# Substitutions in a minibinder against a DUF6894 protein

A glutamate projecting from a loop was the most distinctive residue of the site on the target, a DUF6894 domain-containing protein from Rhizobium rosettiformans. Beside this acidic loop lay hydrophobic strand residues and a helix bearing both charges. All structures and binding outcomes here were predicted computationally, and none was measured.

Target sequence: MFYFDIRTEVCTIPDVEGIFMPTADHAIREAQLAARDMVIEAIMRETAIDGTTIEVRDEAGNIVEAVPLTSVIKFGHPHSASGT

Starting minibinder, 76 residues: SVKEYIKEFFERPEEIRRFLYEEYGVDIDELLKLSDKELIKELRKTFEKVRNDEKLPMEHKRLFKFAILRAQLIMQ

Computed backbone of the complex, before any changes:
């Protein structure tokens, strides 16, 4: 059983119900997918992401992984020549 | 708003809304008539019923759970 708390700069929304996933790696992947969806929504709504993080927690209360929304954004390879 | 967010969520994807209606008799349009607090409460109860149902794919369970969490965040 895993829990997906949403932490922002001002509050944390606890996941009270949880959801069963067979492994921690599976739960981390689902959190990454959720973070991607939230980034897409923020882009579509033209809103700031504001340092929001999905925290994956196990039944013992241990944080298994923290997934900042920005962590799922992949930027292209900036050319070194464009750096200045 | 909470209600605009939830309404838009259940229109896209519609599959979750249809599943809840057909399998559990949950009508999202009726829930939208409640206060924001009661709407979130009823959505949480509904998630408890469906979280172990193998007929709902894991992707849809994730989407539904995070919609509830996002709605709670908006209400705050």
């Amino acid at each position: 059983m895993f829990y997906f708390d949403i932490r922002t700069e001002v509050c944390t929304i606890p996941d009270v119900e949880g959801i069963f996933m067979p492994t921690a790696d599976h739960a981390i992947r689902e959190a990454q997918l959720a973070a991607r969806d939230m980034v897409i929504e923020a882009i579509m709504r033209e809103t700031a992401i504001d340092g929001t993080t999905i925290e994956v927690r196990d039944e013992a209360g241990n944080i298994v992984e923290a997934v900042p929304l920005t962590s799922v954004i992949k930027f292209g390879h900036p050319h070194s020549a464009s750096g200045t | 708003s909470v209600k605009e967010y939830i309404k838009e969520f259940f229109e896209r994807p519609e599959e979750i809304r249809r599943f809840l209606y057909e399998e559990y008799g949950v009508d999202i349009d009726e829930l939208l008539k409640l206060s924001d607090k009661e709407l979130i409460k009823e959505l949480r109860k509904t998630f408890e019923k469906v979280r172990n149902d193998e007929k709902l794919p894991m992707e849809h369970k994730r989407l539904f759970k995070f919609a509830i969490l996002r709605a709670q965040l908006i209400m705050q």

Each mutant was compared with the parent sequence, meaning the best design up to that point. Substitutions always refer to the binder.

## Lys65→Leu

Lys65, in the binder's fifth helix, lay against target Asp15, Gly18 and Ile19 and formed salt bridges with Asp15 and Glu17. There was reason to expect that leucine made binding weaker. It still touched Asp15 and Ile19 but could form no salt bridge, suggesting that the acidic loop preferred a positive partner.

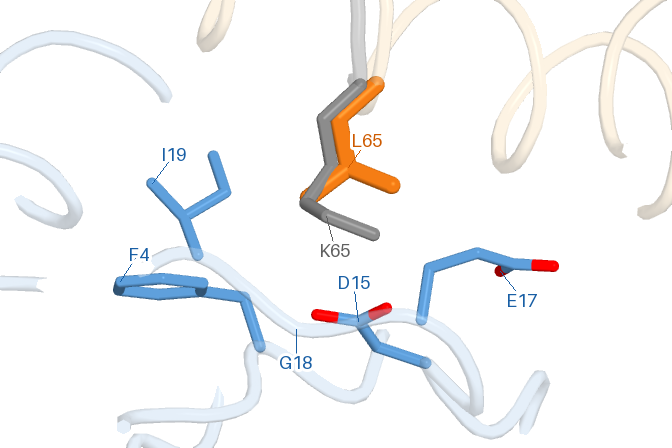
Lys65→Leu near target Asp15, Glu17 and Ile19, with the old side chain gray, the new one orange and target residues blue. In every panel, a dashed line is a polar contact in that particular model; the text goes by what most predictions agree on, which may be fewer bonds.

## Phe47→Leu and Gln72→Glu

Phe47, in the fourth helix, rested on target Glu17 and Ile19, while Gln72, in the fifth, met target Ile13. Predicted binding after these substitutions was reduced. Glu72 kept its contact, but Leu47 only grazed Glu17. Poorer coverage of the loop was a plausible cause, although the added charge could also have contributed.

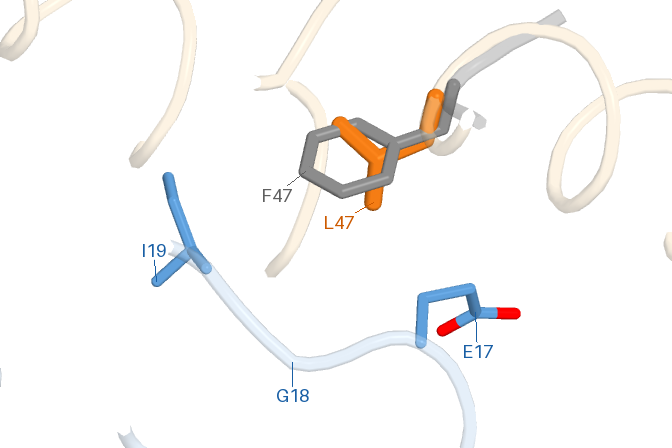
Phe47→Leu beside target Glu17, Gly18 and Ile19.

## Lys65→Thr and Phe66→Ile

This mutant replaced loop-facing Lys65 together with Phe66, which sat among target Phe4, Ile6, Ala34 and Ile54. Per the model, binding fell sharply. The binder could not be placed reliably, perhaps because a positive charge and a large hydrophobic ring had been removed together.

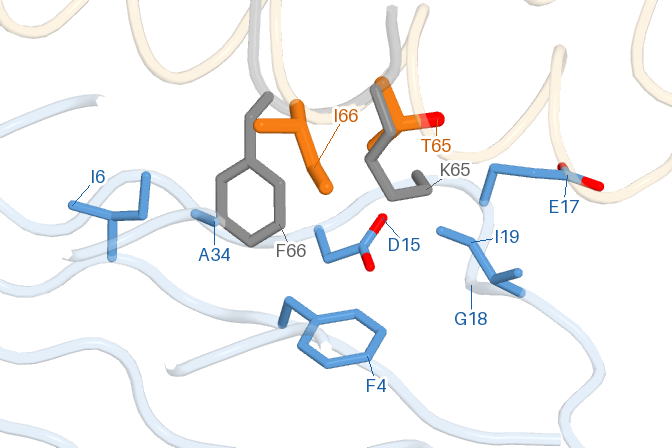
Lys65→Thr and Phe66→Ile with target Phe4, Ile6, Asp15, Glu17 and Ala34.

## Phe66→Ser

Here Phe66 alone was replaced, in its hydrophobic pocket between the target's strands and helix. Serine was expected to make binding much weaker. It retained only a marginal contact with target Ala34, and so small and polar a side chain presumably left the pocket unfilled.

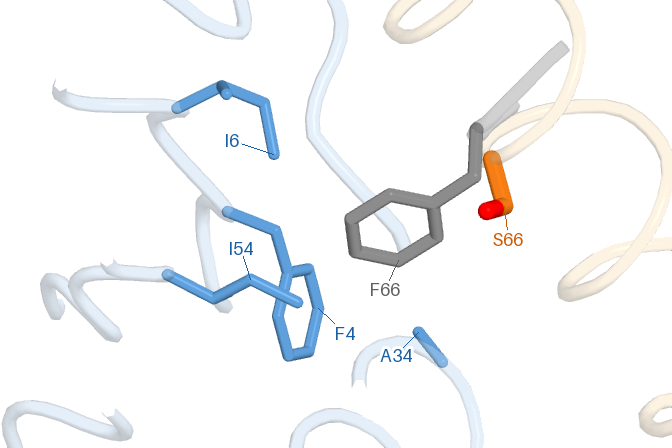
Phe66→Ser among target Phe4, Ile6, Ala34 and Ile54.

## Arg62→His and Lys65→Val

Arg62, in the fifth helix, lay along target Glu30, Leu33 and Ala34, pairing with Glu30 and Asp37, while Lys65 paired with the acidic loop. Predicted binding after both substitutions was greatly reduced. No dependable arrangement of the complex emerged, possibly because two positive side chains facing acidic patches had gone.

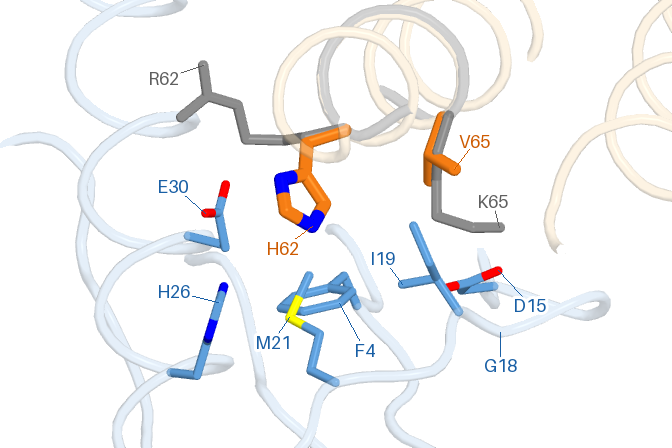
Arg62→His and Lys65→Val, laid onto the parent's pose, near target Asp15, Ile19 and Glu30.

## Arg44→Glu

Arg44, in the fourth helix, touched target Glu17 and formed a salt bridge with it. Modelled binding moved neither up nor down appreciably. Glu44 remained against Glu17 despite their like charges, which implied that the original pairing contributed little.

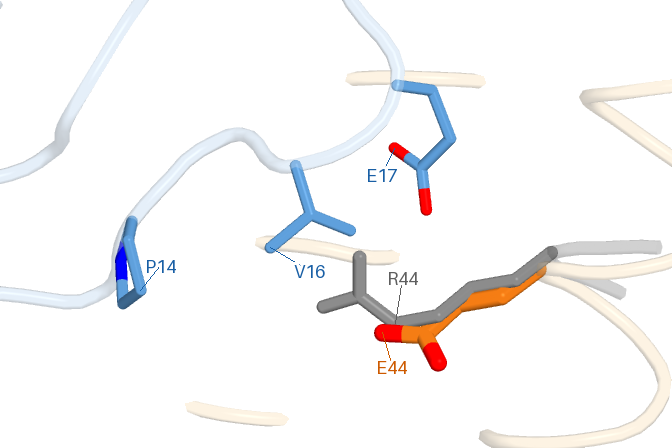
Arg44→Glu near target Pro14, Val16 and Glu17.

## Leu63→Lys and Gln76→Val

Leu63, in the fifth helix, brushed target Asp37, and the terminal Gln76 rested on target Ile13. The substitutions were expected to make binding neither stronger nor weaker. Lys63 stayed marginal and Val76 only skimmed target Cys11 and Ile13, so both positions seemed peripheral. Neither change was retained.

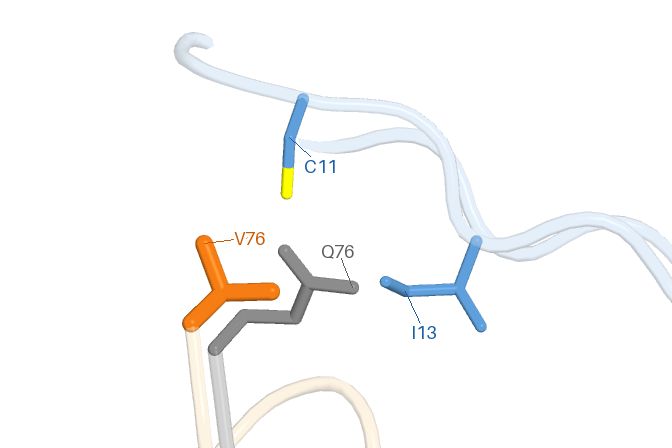
Gln76→Val beside target Cys11 and Ile13.

## Pro13→Asn

Pro13 lay in a binder loop and had no persistent contact with the target. Predicted binding after the substitution was improved, and the mutant became the parent sequence. Asn13 also stayed clear of the target, while Lys65 lost touch with target Gly18 and Phe66 with target Ile6, although both contacts reappeared later. The contacts did not explain the gain.

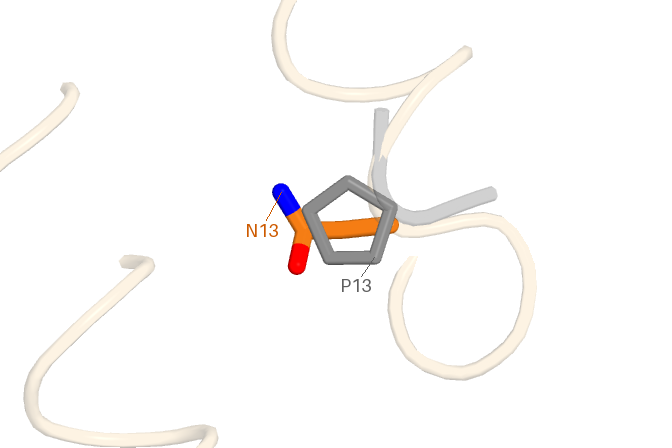
Pro13→Asn, with no target residue close enough to be drawn.

## Glu48→Ala and Glu59→Arg

Glu48, in the fourth helix, pressed against the like-charged target Glu17, whereas Glu59, in the fifth, made no lasting contact. Per the model, binding moved upward, and both substitutions were carried forward.

Ala48 scarcely reached Glu17, and Arg59 remained off the interface. In the first helix, Tyr5 gained a hydrogen bond to target Glu41 and contact with Arg45, and binder Arg12 paired with Glu41. Lys65 lost its bridge to Glu17. Relief of local repulsion or a less negative binder might have helped, but neither substitution was tested alone.

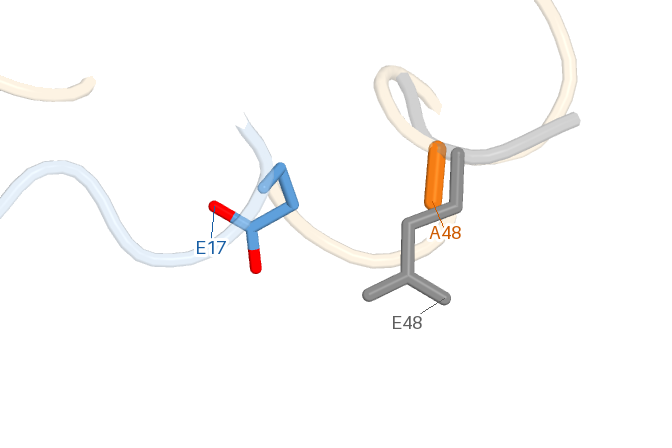
Glu48→Ala beside target Glu17.

## Lys65→Met and Phe66→Tyr

In the new parent sequence, Lys65 bridged to target Asp15 and Phe66 occupied the hydrophobic pocket. There was reason to expect far weaker binding from this mutant. Met65 touched target Phe4 instead of the loop, Tyr66 met only target Met38, and binder Tyr5 left Glu41. The pocket may have had no room for a hydroxyl, though the lost lysine charge confounded that reading.

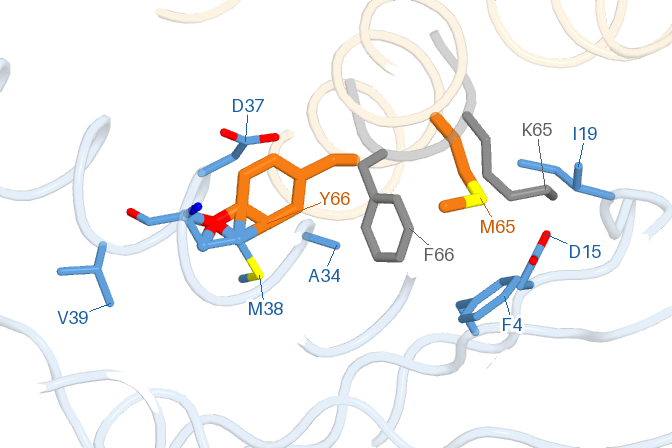
Lys65→Met and Phe66→Tyr with target Phe4, Asp15, Ala34 and Met38.

## Arg12→Phe and Gln72→Val

Arg12 paired with target Glu41 while lying near the like-charged Arg45, and Gln72 touched target Ile13. Predicted binding after the substitutions was reduced. Val72 kept its contact, but Phe12 found no stable partner, and Tyr5 lost its hydrogen bond to Glu41. A looser first helix was one possible explanation, without excluding an effect of valine.

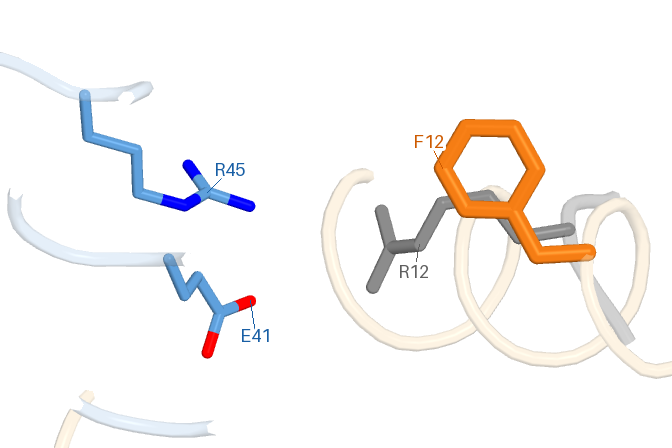
Arg12→Phe near target Glu41 and Arg45.

## Glu8→Ser and Leu69→Lys

Glu8, in the first helix, formed a salt bridge with target Arg45, and Leu69, in the fifth, covered target Ile6 and Asp15. Modelled binding moved downward. Ser8 disengaged, whereas Lys69 kept the leucine's contacts, paired with Asp15 and hydrogen-bonded to the backbone of target Phe4. The cost of placing a charge against Ile6, or the lost bridge, may have outweighed those additions.

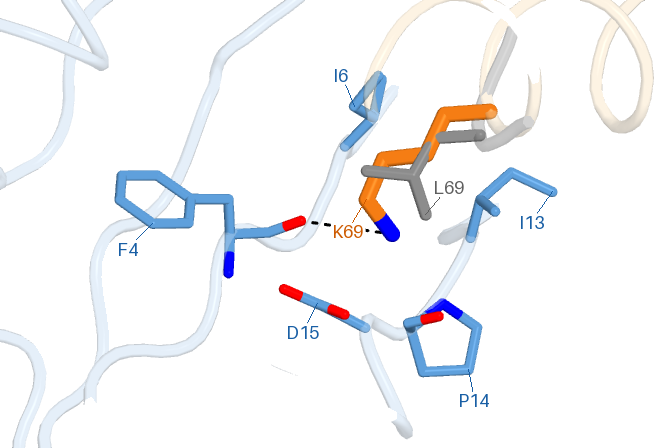
Leu69→Lys near target Phe4, Ile6 and Asp15.

## Phe66→Ile and Leu69→Met

Phe66 filled the pocket, and Leu69 lay a helical turn away on target Ile6 and Asp15. These substitutions were expected to weaken binding greatly. Met69 additionally reached target Asp5 and Ile13, but Ile66 touched only Ala34 and Met38, and Lys65 slipped off Gly18 and Ile19. Methionine's wider reach apparently could not compensate for the missing ring.

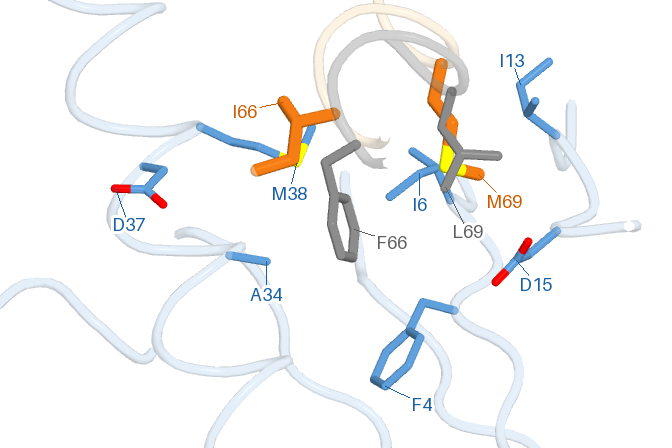
Phe66→Ile and Leu69→Met with target Phe4, Ile6, Ile13, Ala34 and Met38.

## Tyr5→Phe and Leu63→Lys

Tyr5 lay against target Glu41 and Arg45, hydrogen-bonding to the former, while Leu63 grazed target Asp37. Predicted binding after the pair was improved, and both entered the parent sequence. Phe5 and Lys63 made only faint contact with Glu41 and Asp37, respectively, leaving the gain unexplained. Lys63 had appeared earlier in a neutral mutant, but with a different partner and parent, so credit could not be assigned.

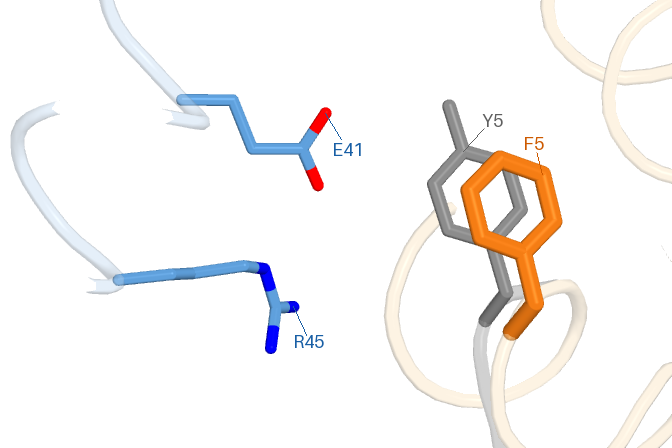
Tyr5→Phe beside target Glu41 and Arg45.

## Glu8→Asn

Glu8 still formed its salt bridge with target Arg45. Per the model, binding after asparagine stayed roughly level, and the parent sequence was kept. Asn8 hardly touched Arg45, so the bridge appeared dispensable. This cast suspicion on Lys69 in the earlier Glu8→Ser mutant, without isolating it.

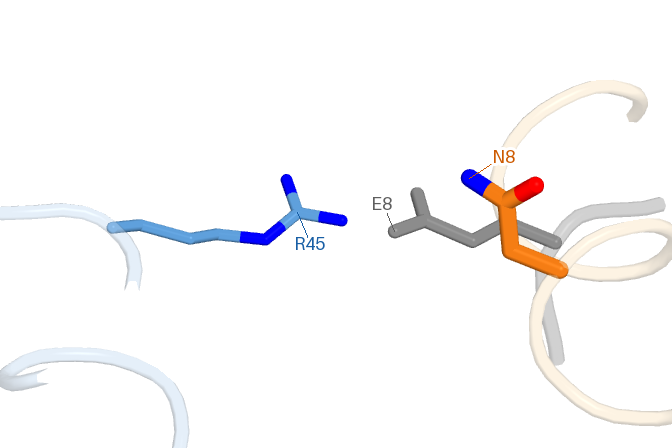
Glu8→Asn beside target Arg45.

## Phe66→Val

Phe66 continued to contact target Phe4, Ile6, Ala34 and Ile54. There was reason to expect that valine made binding much weaker. It reached only Ala34, which suggested that hydrophobicity was insufficient without the length and shape needed to meet the strand residues.

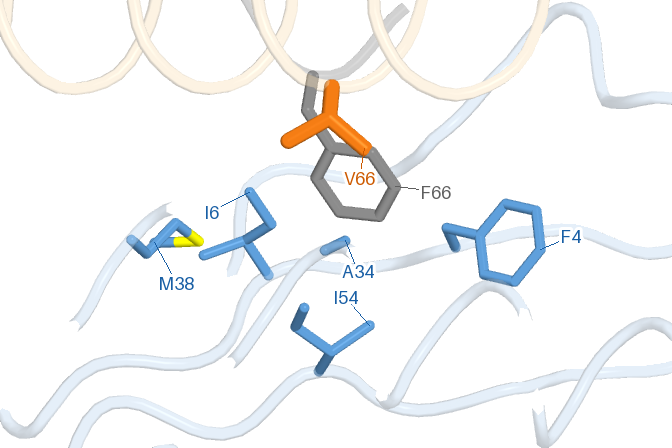
Phe66→Val among target Phe4, Ile6, Ala34, Met38 and Ile54.

## Lys65→Arg and Arg70→Gly

Lys65 lay along the target loop, paired with Asp15, while Arg70, in the same binder helix, rested on target Met38 and paired with Glu41. Predicted binding after these substitutions was greatly reduced. Arg65 preserved the Asp15 bridge but exchanged Gly18 and Ile19 for Phe4, and Gly70 held no contact. Arginine's altered fit, the lost Arg70 side chain and glycine's tendency to destabilize helices were all possible causes.

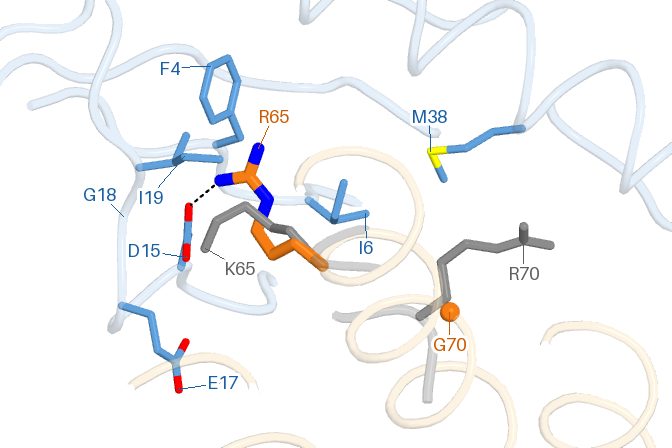
Lys65→Arg and Arg70→Gly with target Phe4, Asp15, Ile19 and Met38.

## The final design and the target's preferences

The best design carried Tyr5→Phe, Pro13→Asn, Glu48→Ala, Glu59→Arg and Leu63→Lys. Its interface was modelled with confidence, and its predicted binding was far better than that of the starting design.

Final sequence: SVKEFIKEFFERNEEIRRFLYEEYGVDIDELLKLSDKELIKELRKTFAKVRNDEKLPMRHKRKFKFAILRAQLIMQ

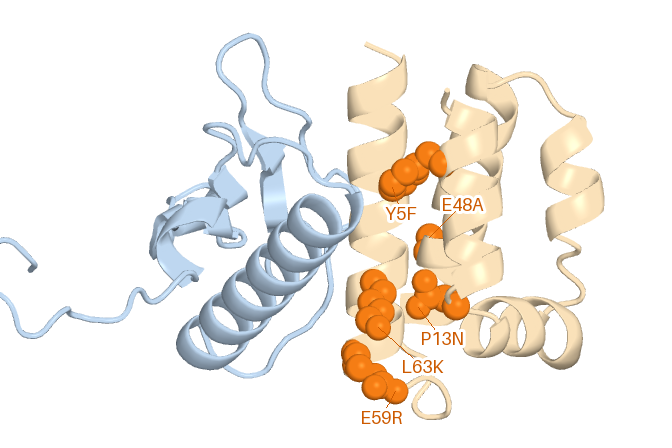
The final complex, with the target pale blue, the binder pale orange and the side chains that differ from the start as orange spheres.

The predictions favored an interface carried by the binder's fifth helix, with phenylalanine at position 66 in the pocket formed by target Phe4, Ile6, Ala34 and Ile54, and lysine at 65 against Asp15 and the adjoining loop. On the less direct evidence of paired substitutions, they also favored arginines at binder positions 62, 70 and 12 facing the target's acidic helix residues, leucine at 69 over Ile6, and phenylalanine at 47 over Ile19.

The peripheral salt bridges from binder positions 8 and 44 appeared optional, and the gains came at positions with little or no final contact, including removal of the acid at 48 alongside Glu59→Arg. The predictions argued chiefly against shrinking or adding polarity to Phe66, neutralizing Lys65, and trading the central helix's fit for additional contacts.